Editing a nanobody against a putative pre-16S rRNA nuclease

Target, the putative pre-16S rRNA nuclease from Candidatus Falkowbacteria: MNYLGIDWGQSKIGFALGTSEMKISSPILILSYKNLSELAKSIQKLIDDEKIDELIIGQPKTLAGEENLHKNFEEFLNWIKQFGKLVHLEDERMSTKYAESMKKEFKGYKKVGDDDIAAAAILQSYFERL

Starting nanobody (numbered sequentially, not by an antibody scheme): QVQLVESGGGLVQAGGSLRLSCAASGATISDYGMTWFRQAPGKEREFVAAVNADGSSTTYLPSVKGRFTISRDNAKNTVYLQMSSLKPEDTAVYYCGGSLADIIRSERYAAYWGQGTQVTVSS

Predicted complex (target, then binder):
């Protein structure tokens, strides 16, 4: 099965790719947007080209006191369902081993600016629970 | 018809410097994230450095961070890779690519590619 890891942000979305056979995630790209409709063609093409079966989406870390962030994330979740793929939510705090490996290999990347590396960590955490 | 043309490669001694250029025609790069990849003999193409469309974000392969600097000049429709403290392992064909994505990690997501420029670092 082919999996698309997703790190949602309010202006950028990071993407990662992996397979159930290999269980190794790789960061692949970051898309910027002002409104979600801008991304529809890009996400559909990515799903089609990579033959994606399921989406693994990271939950934002803190929703308490950030009601606009929570609302915007729920809007994103509802919006992404149009692509007809099963969606799994992943708490990105689940994989410390992969996070340490990514920090070691990608030392020097901006801590918050590499959304596709964050997506890869999310997807790798999911693989570790399979 | 969009074309990307890399230049500035050549033979250089270890510790030396080169500046690669990627000149675009047929499209304005101001709308594109720009990425350098490289391919050493017998190896797969690997990500080197990327800069987003407005130049506000850059990212680098960890082994080149601190030695290479990617930059863009949208008025000249050109992106650059300044390479310093070059090592023999930097020997490769260097390619630039353009994408509507901010950052791409694989050449398969580039909308446009150049033909490449050879960099050879002698010990």
């Amino acid at each position: 099965m082919n999996y698309l890891g997703i790190d949602w942000g309010q202006s950028k979305i990071g993407f990662a790719l992996g397979t159930s056979e290999m269980k190794i995630s790789s960061p692949i790209l970051i898309l910027s947007y002002k409104n979600l409709s801008e991304l529809a063609k890009s996400i559909q093409k990515l799903i089609d080209d990579e033959k994606i079966d399921e989406l693994i989406i990271g939950q934002p870390k803190t929703l308490a006191g950030e009601e606009n962030l929570h609302k915007n994330f729920e809007e994103f979740l509802n919006w992404i369902k149009q692509f007809g793929k099963l969606v799994h939510l992943e708490d990105e705090r689940m994989s410390t081993k992969y996070a340490e490996s990514m920090k070691k290999e990608f030392k020097g990347y901006k801590k918050v600016g590499d959304d596709d590396i964050a997506a890869a960590a999310i997807l790798q955490s999911y693989f570790e629970r399979l | 018809q969009v074309q990307l043309v890399e230049s500035g490669g050549g033979l250089v001694q270890a510790g030396g410097s080169l500046r690669l250029s990627c000149a675009a025609s047929g499209a304005t790069i101001s709308d594109y994230g720009m990425t350098w990849f490289r391919q050493a003999p017998g190896k797969e193409r690997e990500f080197v450095a990327a800069v987003n469309a407005d130049g506000s974000s850059t990212t680098y392969l960890p082994s080149v961070k601190g030695r290479f600097t990617i930059s863009r000049d949208n008025a000249k429709n050109t992106v650059y890779l300044q390479m310093s403290s070059l090592k023999p392992e930097d020997t490769a064909v260097y390619y630039c690519g353009g994408s509507l994505a901010d950052i791409i990690r694989s050449e398969r997501y580039a909308a446009y590619w150049g033909q490449g420029t050879q960099v050879t670092v002698s010990s």

All structures and outcomes described here were predicted by a model, and none was measured experimentally.

1. The first round combined D102N and Y109H in the nanobody's CDR3, and the variant ranked far lower than the starting baseline. D102 had formed a salt bridge with target K12 and hydrogen bonds with S32 and the I30 backbone. Binder Y109 had rested against target I28, L29 and L46 and hydrogen-bonded to E50. The variant could not be placed reliably, and the two edits' effects could not be separated.

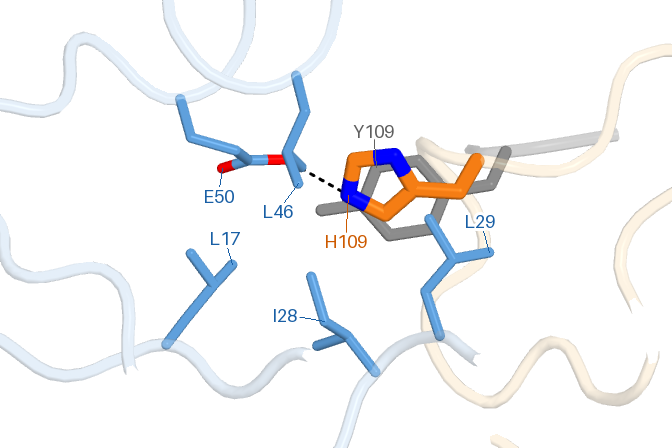
Y109H near target I28, L29, L46 and E50, with the old side chain gray, the new one orange and target residues blue. Here and below, any dashes link polar atoms that lie close in one sampled model; the text counts only contacts that most of the models share.

2. R105F with Y109R, both in CDR3, was predicted to impair binding severely. Binder R105 had lain against target P27, I28, D116 and I117, with a backbone hydrogen bond to I28 and a salt bridge to D116. The pair removed that charge and added one beside the hydrophobic I28 and L29. With no dependable complex modelled, either edit could have been responsible.

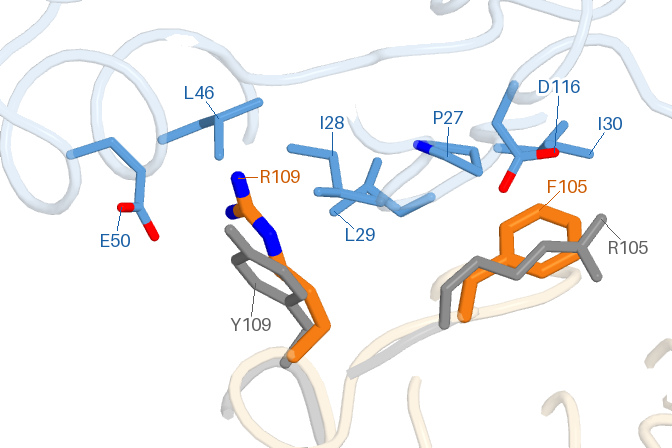
R105F and Y109R overlaid on the baseline pose, near target P27, I28, L29, E50 and D116.

3. Pairing S56L in CDR2 with Y109D sharply decreased predicted affinity. Binder S56 had made no consistent target contact, while aspartate at 109 would bring a negative charge near the target's leucines and acidic E50. That made Y109D the likelier cause, though it was not tested alone and the variant's placement was uncertain.

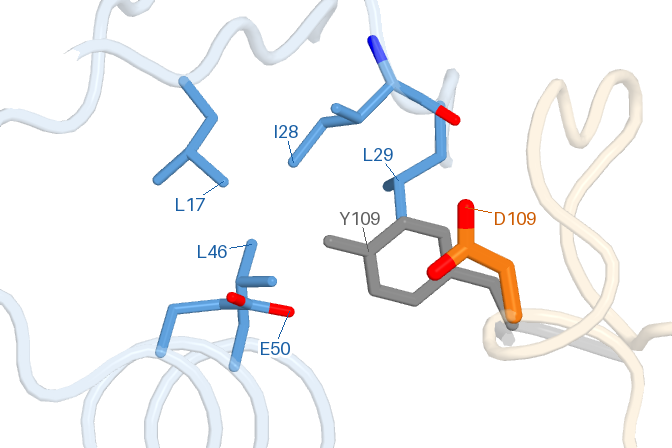
Y109D overlaid on the baseline pose, beside target I28, L29, L46 and E50.

4. Y109R on its own ranked far lower and gave no trustworthy binding mode. Arginine might have paired with target E50, but the patch formed by I28, L29 and L46 probably suited a nonpolar partner better. This edit was sufficient to produce a drop like that of round 2, leaving the effect of R105F open.

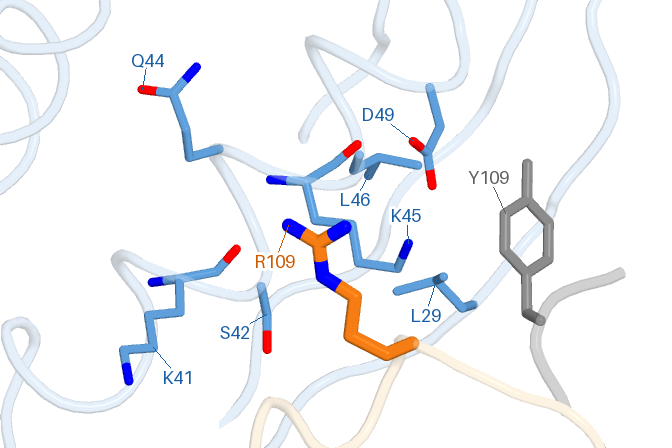
Y109R overlaid on the baseline pose, near target L29, K45, L46 and D49.

5. With R108H in CDR3, predicted affinity fell steeply. Binder R108 had formed a salt bridge with target E50. Histidine is shorter and mostly neutral, so it probably could not sustain that pairing, although the modelled complex was too uncertain to confirm this.

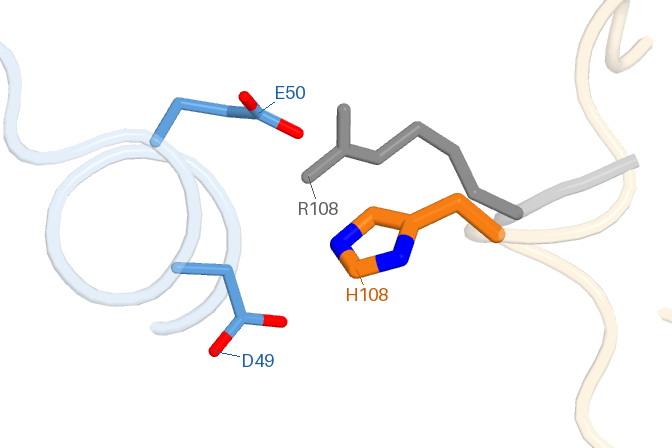
R108H beside target D49 and E50.

6. A101L, also in CDR3, was predicted to impair binding greatly. The alanine had only grazed target L29, I30 and L31, and the leucine variant found no convincing position on the target. Those light contacts may have marked a tight space with little room for a larger side chain.

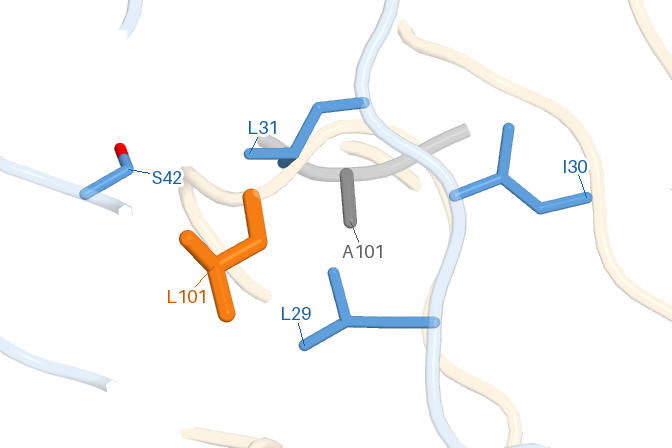
A101L near target L29, I30, L31 and S42.

7. The CDR3 edit I104P ranked far below the baseline. Binder I104 had only brushed target I28 and L29, but its neighbors I103 and R105 made backbone hydrogen bonds to that strand. Proline restricts the backbone and lacks an amide hydrogen, so it may have distorted this pairing. No reliable structure emerged to check.

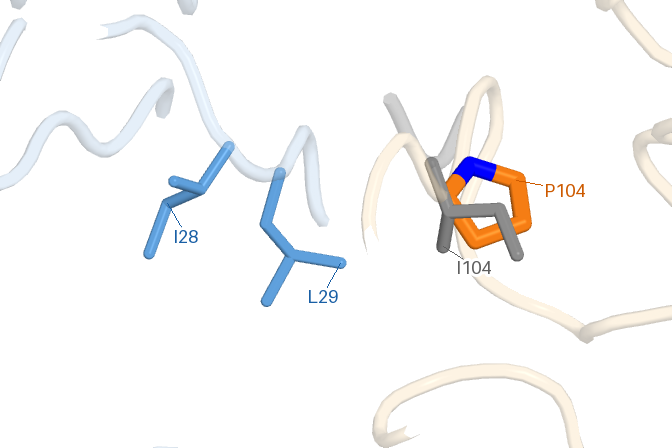
I104P next to target I28 and L29.

8. Together, I103A and R105N caused a large decrease in predicted affinity and left the binding mode unresolved. Binder I103 had pressed against target I30 and shared a backbone hydrogen bond with it. Both replacements were smaller and plausibly covered less of the strand from P27 to I30, but neither was tested separately.

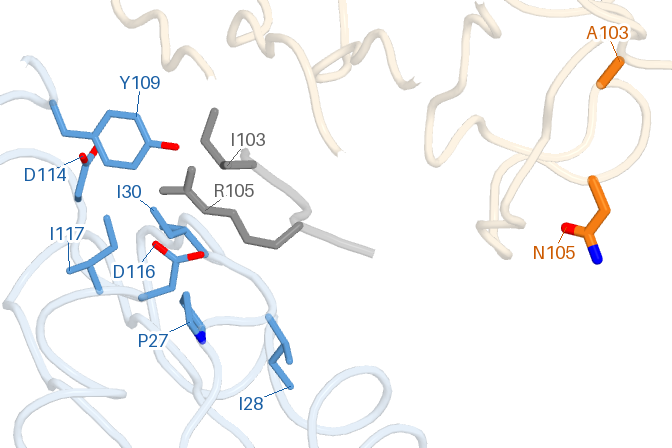
R105N and I103A overlaid on the baseline pose, near target P27, I28, I30, D116 and I117.

9. A variant carrying D102G and R105I also ranked far lower. Glycine removed the side chain that had reached target K12 and S32, and the short, branched isoleucine may have fitted poorly where arginine had stretched toward D116. Without a credible complex, the loss could not be assigned to either.

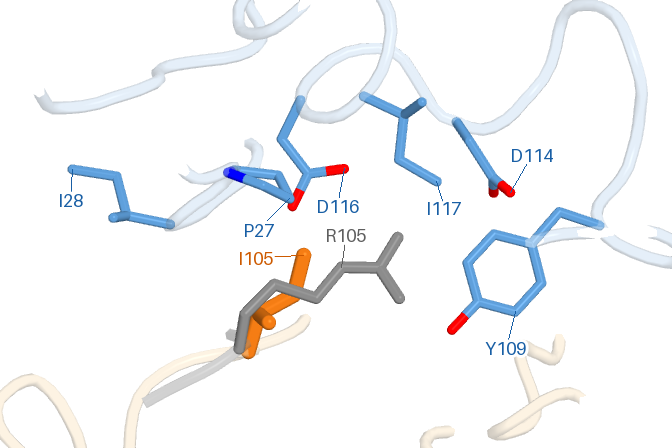
R105I overlaid on the baseline pose, near target P27, I28, D116 and I117.

10. S99G in CDR3 was predicted to improve binding, and it was carried into the baseline. Neither serine nor glycine held a lasting target contact. Elsewhere, however, binder D102 gained contact with target L31, and binder S106 settled against I28 and made a backbone hydrogen bond to it. Glycine's flexibility may have let the loop lie more closely along the strand.

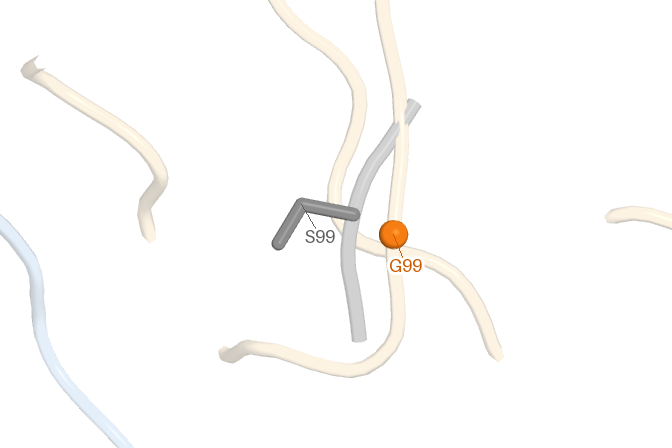
S99G, with no target residue close enough to be drawn.

11. Adding S106R and Y109S made predicted affinity decrease sharply, with no dependable placement on the target. Arginine could have crowded the new contact between binder position 106 and target I28, while serine at 109 offered little to the hydrophobic patch. Either or both could explain the result.

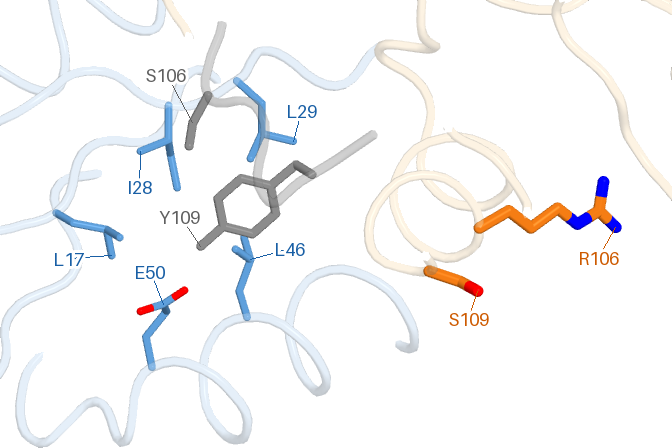
Y109S and S106R overlaid on the baseline pose, near target I28, L29, L46 and E50.

12. R105F alone left predicted affinity essentially unchanged and was not kept. Phenylalanine gave up the salt bridge to target D116 and the contact with I117, but added L29 and I30 and retained the backbone bond to I28. The nanobody shifted, with binder T59 gaining a hydrogen bond to D116 and binder D102 losing its packing against S32. The salt bridge thus appeared replaceable by other contacts.

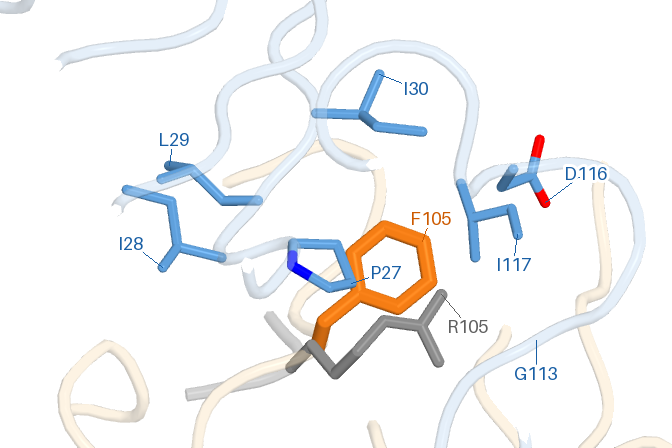
R105F among target P27, I28, L29, I30, D116 and I117.

13. D102Y with A111K, both in CDR3, ranked higher and became the baseline. Tyrosine lost aspartate's salt bridge to target K12 and hydrogen bond to S32, but lay against K12, I30, L31 and S32 and preserved the backbone bond to I30. An aromatic ring can sit well along a lysine's hydrocarbon stem. Binder position 111 had no persistent target contact before or after, which suggested, without proving, that Y102 supplied the gain.

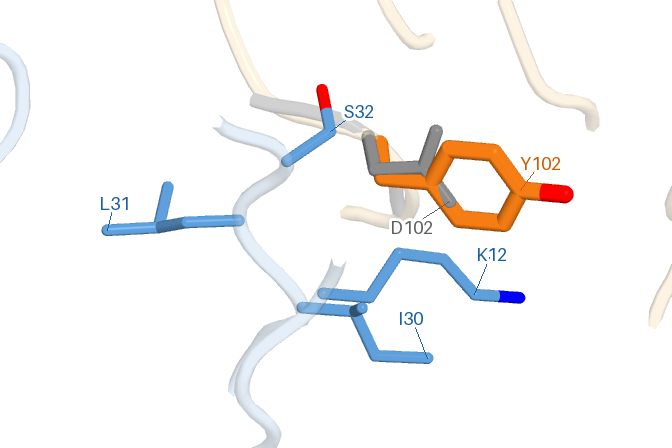
D102Y beside target K12, I30, L31 and S32.

14. Predicted affinity increased with the CDR3 pair L100D and Y109V, and both were kept. Binder position 100 only skimmed target L31 as either residue. Valine still met target I28 and L29 but gave up L46 and the hydrogen bond to E50, so the contacts did not explain the gain. Unlike the polar or charged replacements tried at 109, valine kept the site hydrophobic, which probably explained why it was tolerated.

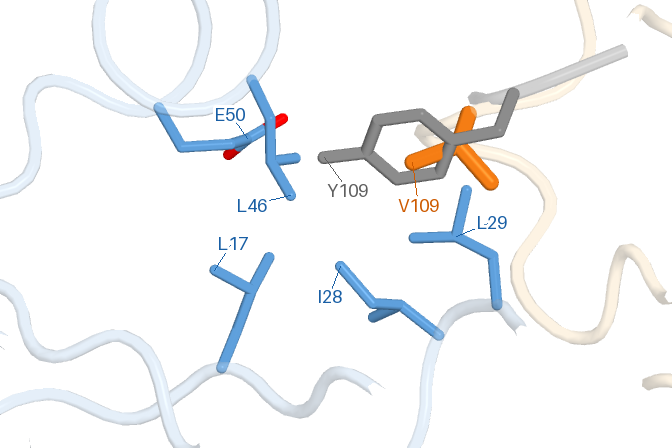
Y109V near target I28, L29, L46 and E50.

15. Y102F with I103V ranked far lower, and the baseline stood. Both binder residues kept their packing partners and backbone bonds to target I30. Phenylalanine, however, lacked the hydrogen bond that Y102 made to target K12 in this baseline, and valine was one carbon smaller than isoleucine. These small, untested-in-isolation differences did not fully account for so large a drop.

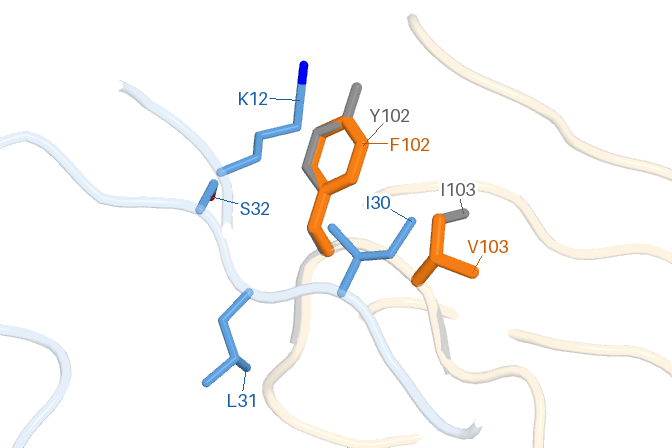
Y102F and I103V against target K12, I30, L31 and S32.

The best design was the baseline from round 14, carrying S99G, L100D, D102Y, Y109V and A111K. It ranked far higher than the start, and its interface was modelled with confidence.

Final nanobody: QVQLVESGGGLVQAGGSLRLSCAASGATISDYGMTWFRQAPGKEREFVAAVNADGSSTTYLPSVKGRFTISRDNAKNTVYLQMSSLKPEDTAVYYCGGGDAYIIRSERVAKYWGQGTQVTVSS

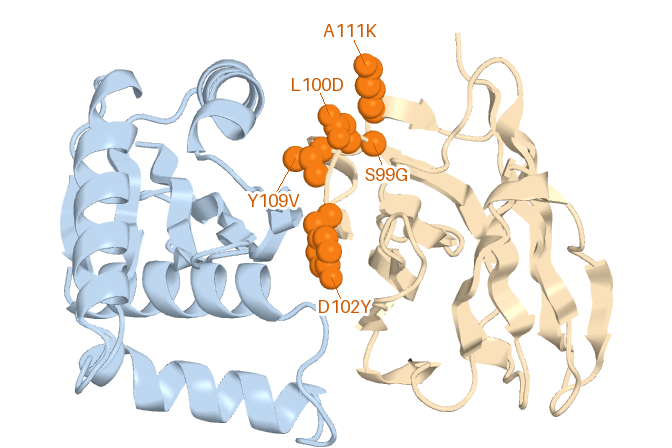
The whole final complex, with the target pale blue, the nanobody pale orange and side chains that differ from the start as orange spheres.

Against this target, the predictions favored a CDR3 lying along the strand from P27 to S32, with backbone hydrogen bonds from binder positions 102 and 103 to I30 and from 105 and 106 to I28. Framework P62 added a contact with target F106. The preferred side chains were tyrosine at 102 reaching target K12, isoleucine at 103 against I30, arginine at 108 paired with E50, and a hydrophobic residue at 109 over I28 and L29, where valine sufficed. Position 105 accepted a large side chain, either arginine paired with D116 or phenylalanine covering more of the strand, and glycine at 99 helped without contacting the target.

The predictions argued against leucine at 101, proline at 104, histidine at 108 and arginine at 109. On the weaker evidence of paired edits, they also disfavored other polar residues at 109, smaller side chains at 103 or 105, arginine at 106, and asparagine, glycine or phenylalanine at 102.